Side-chain replacements in a minibinder against a CarD-like protein

We start with a 64-residue minibinder that lays two helices across its target, a CarD-like/TRCF RNAP-interacting domain-containing protein from Actinomycetes. Every structure and binding outcome here is a computer prediction, and none has been measured.

The target sequence is: MQFTTGKLVIHPHHGPATVQETITRTVGGVEREYVSLLVHRSDLTVSVPADTAEEVGIRAPLSVEQLQEIVEILQAPSLPFEKQWSRRMKDQQERLLLGDLKVTAGVVRDLQRRELDGGLSPAEKDLFKKACGPLLGEFVEALGMTDESAEELLVTAVSGQDVTLPPDLARAS

The starting binder is: LKEELFEMKTASTEAFLPILKAIKALTEKSSSKKTKKRLEKLGAKVYKRFISVAVAFEKLIQEQ

Co-folded model of the target and the binder:
């Protein structure tokens, strides 16, 4: 992956970020190229070595086809409900630990449906917020949606009725 | 001081990456569904620790 100024990337912890600049530094007697990233959701700037950035999890945003797969996951039936709260929380935390947006979407879907049905515990609300950020950020950045539109898409996809989504606006525009 | 922190963050990455790559390779090589799942969990735990260390360095660098 090329790291040119203005390129949109996804940081594995911080989410969407924009490449600000590349800096050459001598570290341990070796010249190394560092990429400076401005994290969209905060005023944090992080620098990573360019040659290891992809290996540490920095990537391009998902394609439109990949995001369509995410929507299908949000629309799909919930996974079997684990009745024991502690086992359910551990399983959901472990799934989010994988850092896979498809898996994350399933957790978001199931937590959103539980919130509508009977509410979430404080721990589940915290987990839900942590899961939603990266997911919503991907839709916003990859499809050019507003935050409000991405949130509406999430709620619509998860809502418990099958819906015909409007045509993919990124492909139409 | 700031330069030393950048160097240490980089060194941390170089220390963790071979371990992460080895776990990933073993996961892909494994034919056992149970073993694959345990290796994926191990890899995710190691990755979380790596990120935690990297973030800690980021905060120290920002404070300089």
């Amino acid at each position: 992956m090329q790291f040119t100024t203005g390129k949109l990337v996804i940081h594995p912890h911080h989410g969407p970020a924009t490449v600000q600049e590349t800096i050459t530094r001598t570290v341990g007697g070796v010249e190394r190229e560092y990429v400076s990233l401005l994290v969209h959701r905060s005023d944090l700037t992080v620098s990573v070595p360019a040659d290891t950035a992809e290996e540490v999890g920095i990537r391009a945003p998902l394609s439109v086809e990949q995001l369509q797969e995410i929507v299908e996951i949000l629309q799909a039936p919930s996974l079997p409900f684990e009745k024991q709260w502690s086992r359910r929380m551990k399983d959901q935390q472990e799934r989010l630990l994988l850092g896979d947006l498809k898996v994350t979407a399933g957790v978001v879907r199931d937590l959103q449906r539980r919130e509508l049905d009977g509410g979430l515990s404080p721990a589940e609300k915290d987990l839900f917020k942590k899961a939603c950020g990266p997911l919503l950020g991907e839709f916003v950045e990859a499809l050019g949606m507003t935050d409000e539109s991405a949130e509406e898409l999430l709620v619509t996809a998860v809502s418990g009725q099958d819906v015909t989504l409007p045509p993919d606006l990124a492909r139409a525009s | 001081l700031k330069e030393e922190l950048f160097e240490m963050k980089t060194a941390s990455t170089e220390a963790f990456l071979p371990i992460l790559k080895a776990i990933k390779a073993l996961t892909e090589k494994s034919s056992s569904k149970k073993t694959k799942k345990r290796l994926e969990k191990l890899g995710a735990k190691v990755y979380k620790r790596f990120i935690s260390v990297a973030v800690a360095f980021e905060k120290l660098i920002q404070e300089q």

The binder's first helix runs over the target's strands. Its Phe6 rests among target Arg25, Tyr34 and Ser47, and farther along, its Lys21 pairs with target Glu55. The second helix stretches from the target's helical Glu94 and Leu97 to the loop carrying His13 and His14. Each candidate is made from the best design so far, which we call the template, and is compared with it.

For the first candidate, F6R, predicted affinity for the target falls. The phenylalanine ring lies against target Arg25, Tyr34 and Ser47, whereas with arginine the binder cannot be placed reliably. Presumably it is costly both to lose the ring and to bring a positive charge beside Arg25.

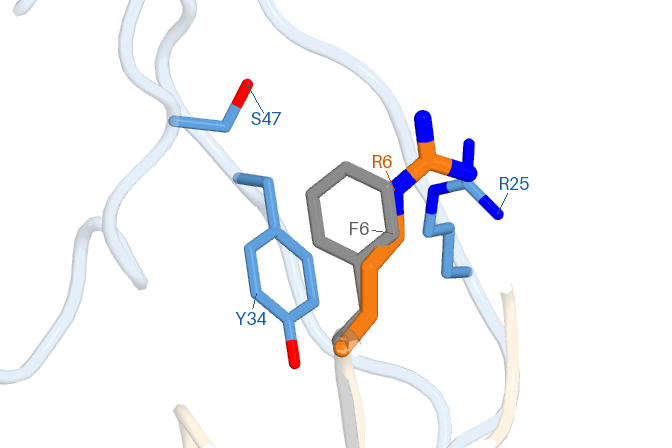
F6R, overlaid on the earlier pose, with the old side chain gray, the new one orange, and target Arg25, Tyr34 and Ser47 blue. Dashes in these pictures mark polar contacts in a single prediction; the text counts only contacts that most of the models share.

Following Q62M, the complex shows essentially unchanged predicted binding. Near the end of the second helix, Gln62 only grazes target Leu44, while methionine settles against it. That nonpolar contact seems to add little, and we keep the template.

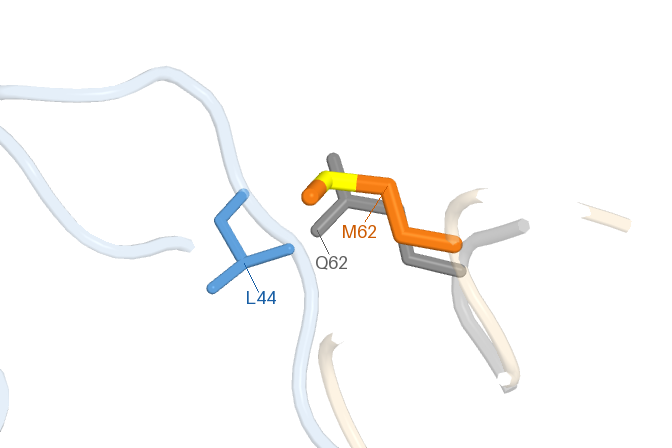
Q62M beside target Leu44.

Next we assess K41I, and this candidate is predicted to bind more strongly than the template. Lys41, in the second helix, forms a salt bridge with target Glu94 but also sits near the positive target Lys90. Isoleucine stays in contact with Glu94 without that repulsion, and binder Lys37 gains a salt bridge to target Asp91. Either effect may contribute. The candidate becomes our template.

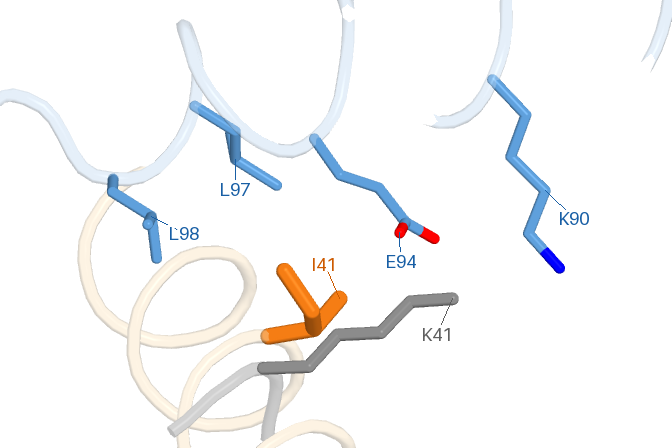
K41I with target Lys90, Glu94, Leu97 and Leu98.

After K9Q/K45M, the binder is expected to hold the target more loosely than the template does. Lys9, in the first helix, donates a hydrogen bond to the backbone of target Ser47, which glutamine scarcely reaches. In the second helix, Lys45 leans on target Leu97, and methionine largely gives up that contact. This pair alone cannot tell us which loss matters more.

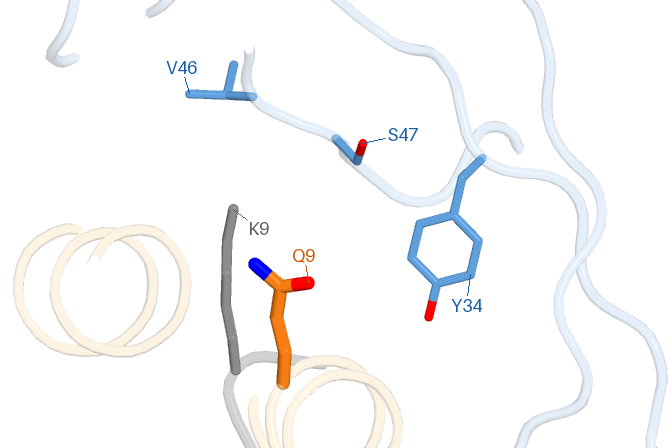
K9Q with target Tyr34, Val46 and Ser47.

In candidate E3W/K9Q, modelled binding is diminished. Binder Glu3 forms a salt bridge with target Arg25, while tryptophan merely lies against it. Here Gln9 keeps the hydrogen bond to target Ser47 and touches target Pro49, and binder Thr10 gains contact with target Arg32. These additions apparently fail to make up for the lost charges, though either replacement could be responsible.

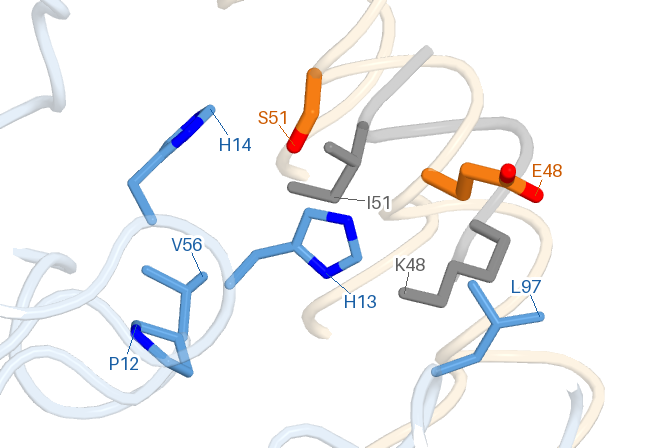
K48E/I51S with target Pro12, His13, His14, Val56 and Leu97.



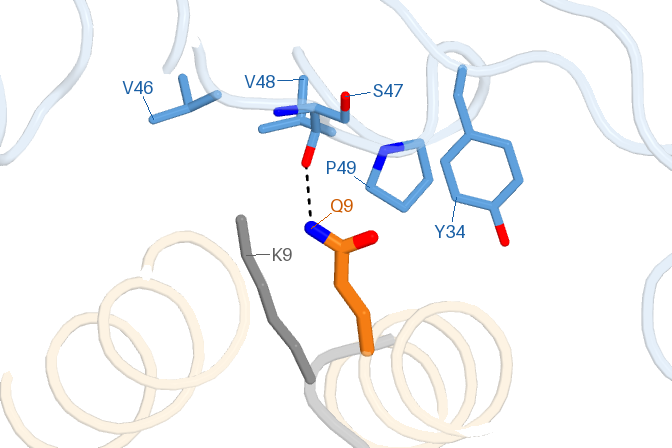
K9Q with target Tyr34, Ser47 and Pro49.

Between those two candidates comes K48E/I51S, for which predicted affinity falls sharply. In the template's second helix, Lys48 lies along target Leu97, and Ile51 covers target Pro12 and His13. The candidate has no dependable placement, so we can only infer the cause. Serine is probably too small and polar to cover those rings, but the charge reversal at position 48 may also count.

Following A44I, the complex shows impaired predicted binding. Ala44, in the second helix, fits against target Leu97 and Leu98, while isoleucine touches only Leu97. Its neighbours change too: binder Ile41 leaves target Glu94, Lys45 leaves Leu97, and Lys37 switches its salt bridge from Asp91 to Glu94. A branched side chain appears too bulky where the helices come this close.

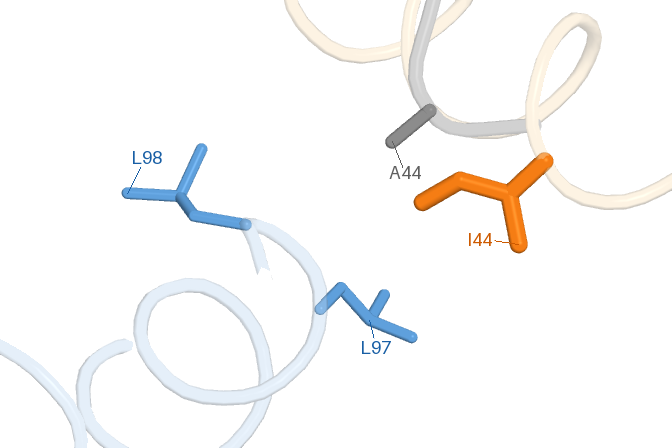
A44I with target Leu97 and Leu98.

When we assess K45Q/I51S, the candidate is predicted to bind far less strongly than the template. The original side chains meet target Leu97 and the Pro12 and His13 rings, respectively, and without them the binding arrangement is uncertain. Serine at position 51 has now accompanied two large losses, which casts suspicion on it without isolating it.

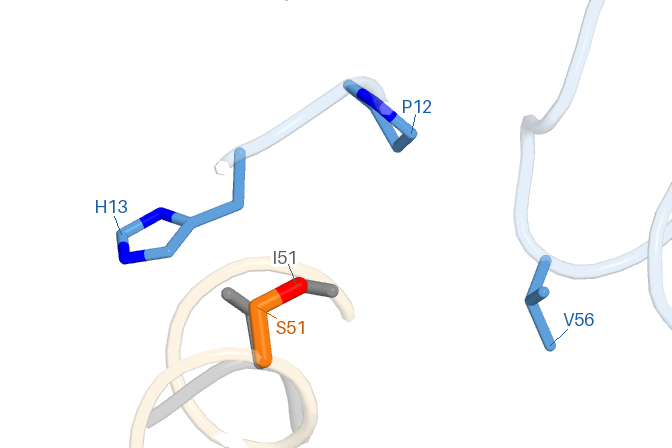
I51S with target Pro12, His13 and Val56.

After K21R, the binder is expected to hold the target more tightly. Lys21, in the first helix, already forms a salt bridge with target Glu55. Arginine keeps the bridge and also rests against that glutamate, plausibly because its broad, flat guanidinium group offers more surface. The template now carries K21R and K41I.

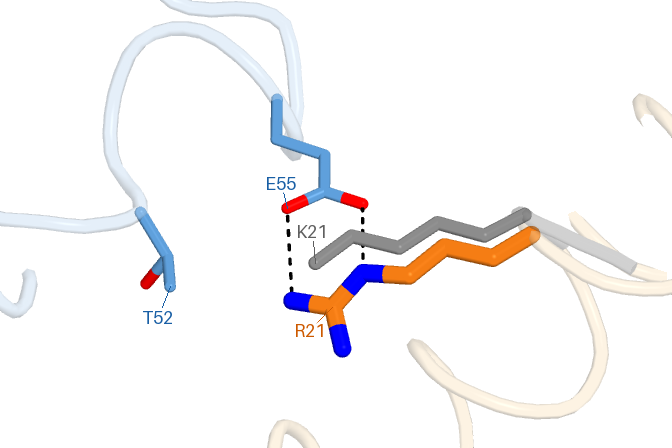
K21R with target Thr52 and Glu55.

With K9Q alone, modelled binding is diminished. The hydrogen bond to the backbone of target Ser47 disappears, and binder Arg21 loses its close fit against target Glu55. New contacts, from binder Thr10 to target Arg32 and from binder Tyr47 to target Pro12, do not compensate. All three Gln9 candidates fare worse, including the one that keeps the hydrogen bond, so lysine's charge or reach may matter beyond the bond itself.

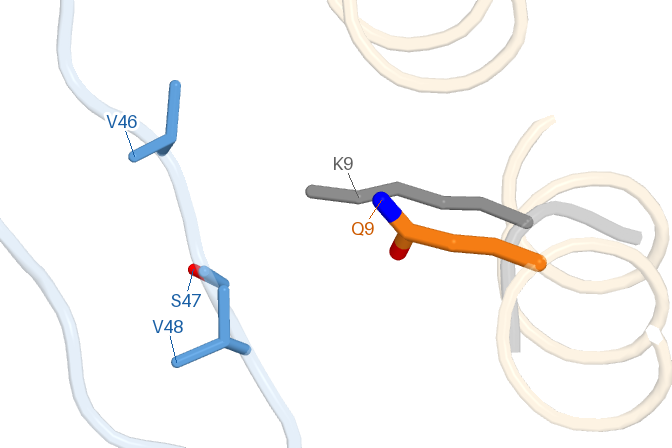
K9Q with target Val46, Ser47 and Val48.

For Q62F, predicted affinity stays about level. In this template Gln62 already rests on target Leu44, and phenylalanine does the same. As with methionine, extra hydrophobic surface at this end seems to bring little, so glutamine stays.

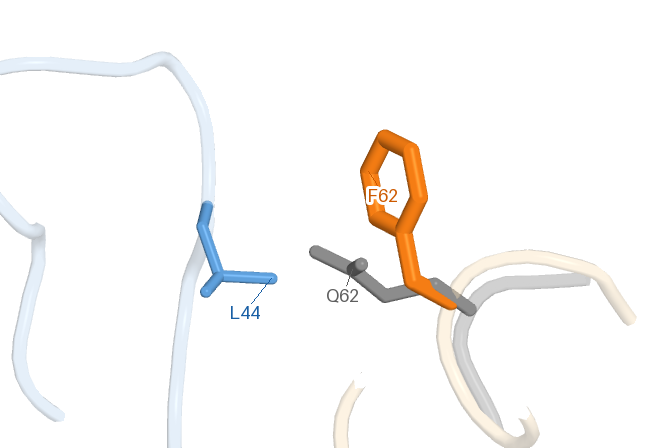
Q62F beside target Leu44.

Following E7Y/I51N, the complex shows severely impaired predicted binding. Binder Glu7 normally touches target Val27, and Ile51 covers target Pro12 and His13, but the candidate's contacts are too uncertain to read. We cannot rule out an effect of the bulky tyrosine. Still, a different polar residue at position 51 again accompanies a large loss, suggesting that this loop needs a hydrophobic partner.

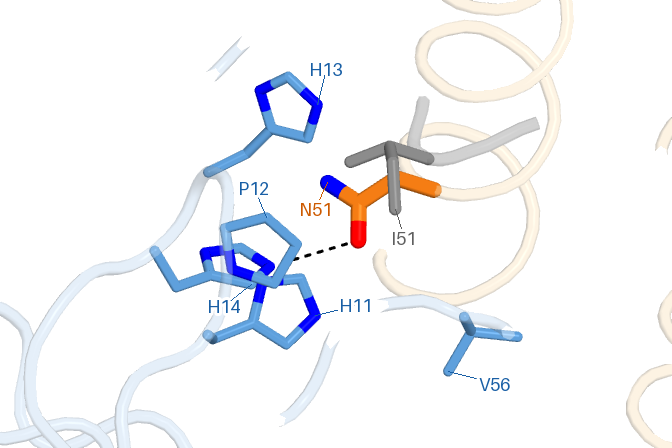
I51N with target Pro12, His13, His14 and Val56.

We turn to F6L/R21Y, which is predicted to bind far less strongly than the template. Leucine removes the aromatic ring seated among target Arg25, Val27, Tyr34 and Ser47, and tyrosine removes the charge paired with target Glu55. No trustworthy arrangement emerges, perhaps because the first helix is loosened at two separate points.

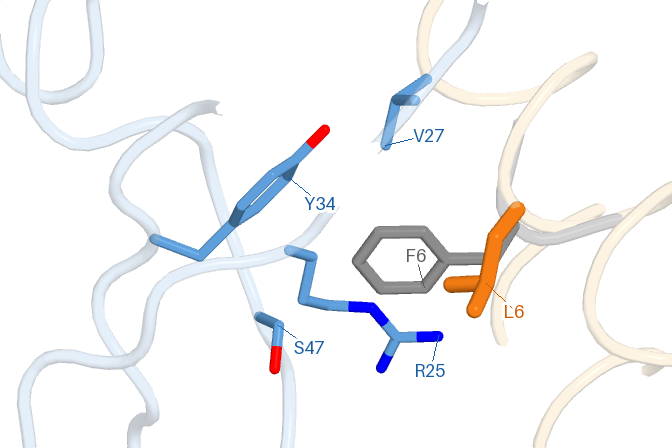
F6L, overlaid on the earlier pose, with target Arg25, Val27, Tyr34 and Ser47.

After R21G, the binder is expected to hold the target much more loosely. Arginine's salt bridge and close fit with target Glu55 both vanish, and glycine makes no lasting contact in their place. Glycine also tends to destabilize helices, which may add to the cost. This time the loss belongs to position 21 alone.

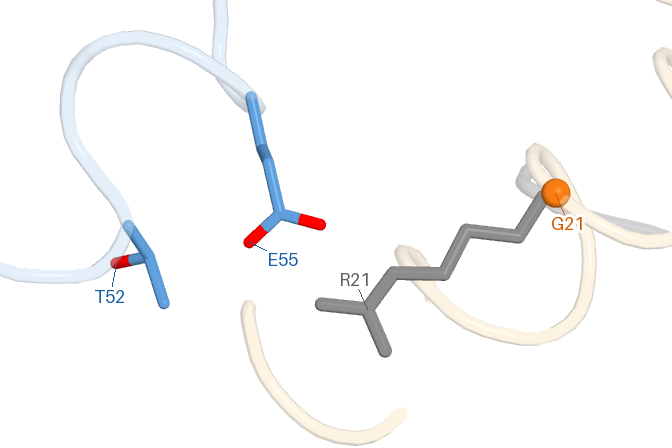
R21G with target Thr52 and Glu55.

In candidate I41R/R49K, modelled binding is diminished. Binder Ile41 lies against target Glu94 and Leu98. Arginine forms a salt bridge with Glu94 but returns a positive charge to the vicinity of target Lys90, and binder Lys37 loses its bridge to target Asp91. Position 49 makes no consistent contact with either side chain, so position 41 is the likelier cause, in keeping with what lysine does there.

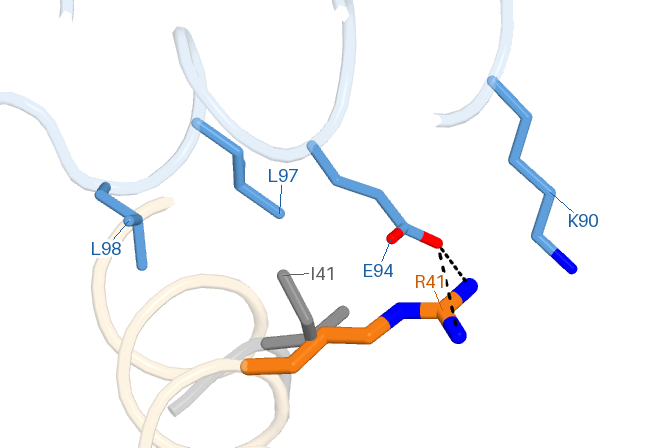
I41R with target Lys90, Glu94, Leu97 and Leu98.

For E14Q/F50M, predicted affinity rises. In the first helix, Glu14 has a salt bridge with target Arg32, and glutamine exchanges it for a hydrogen bond to target Thr52. In the second, methionine rests on target Val56 just as Phe50 does. The neutral amide may suit its surroundings better, or the flexible methionine may fit more easily, but we cannot divide the credit. Both replacements are kept.

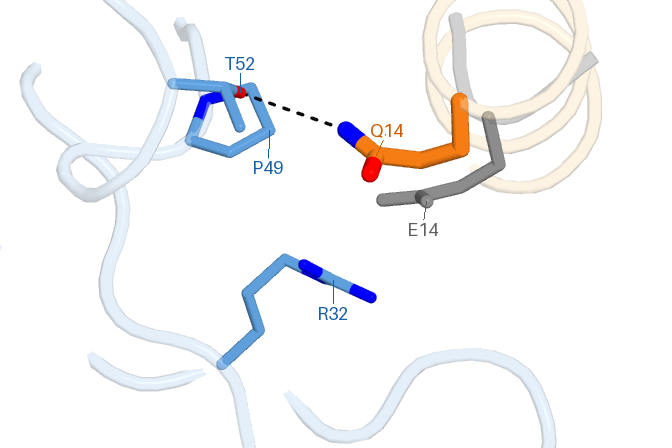
E14Q with target Arg32, Pro49 and Thr52.

That candidate is the best of the series. It carries E14Q/K21R/K41I/F50M, is predicted to bind far better than the starting design, and has a confidently modelled interface.

Its sequence is: LKEELFEMKTASTQAFLPILRAIKALTEKSSSKKTKKRLEILGAKVYKRMISVAVAFEKLIQEQ

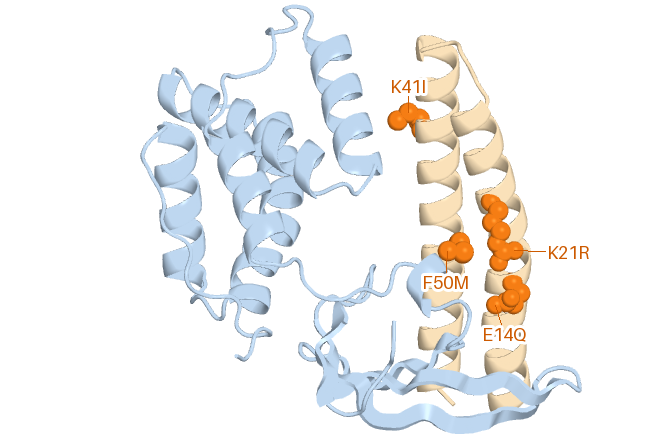
The final complex, with the target pale blue, the binder pale orange, and side chains that differ from the start as orange spheres.

So what does this target want from a binder? Along the first helix, the predictions favor an aromatic ring at position 6 against target Arg25 and Tyr34, lysine at 9 reaching the backbone of target Ser47, and arginine at 21 paired with target Glu55. Glutamine at 14 is favored in combination with methionine at 50 on the second helix. That helix also does best with isoleucine at 41, a small alanine at 44 against the target's leucines and, judging from paired replacements, a hydrophobic residue at 51 over target His13. Position 62 accepts each side chain tried.

The predictions argue against positive charge at binder positions 6 and 41, where the target has positive residues nearby, and against glutamine at 9, glycine at 21, bulk at 44 and, most likely, small polar residues at 51.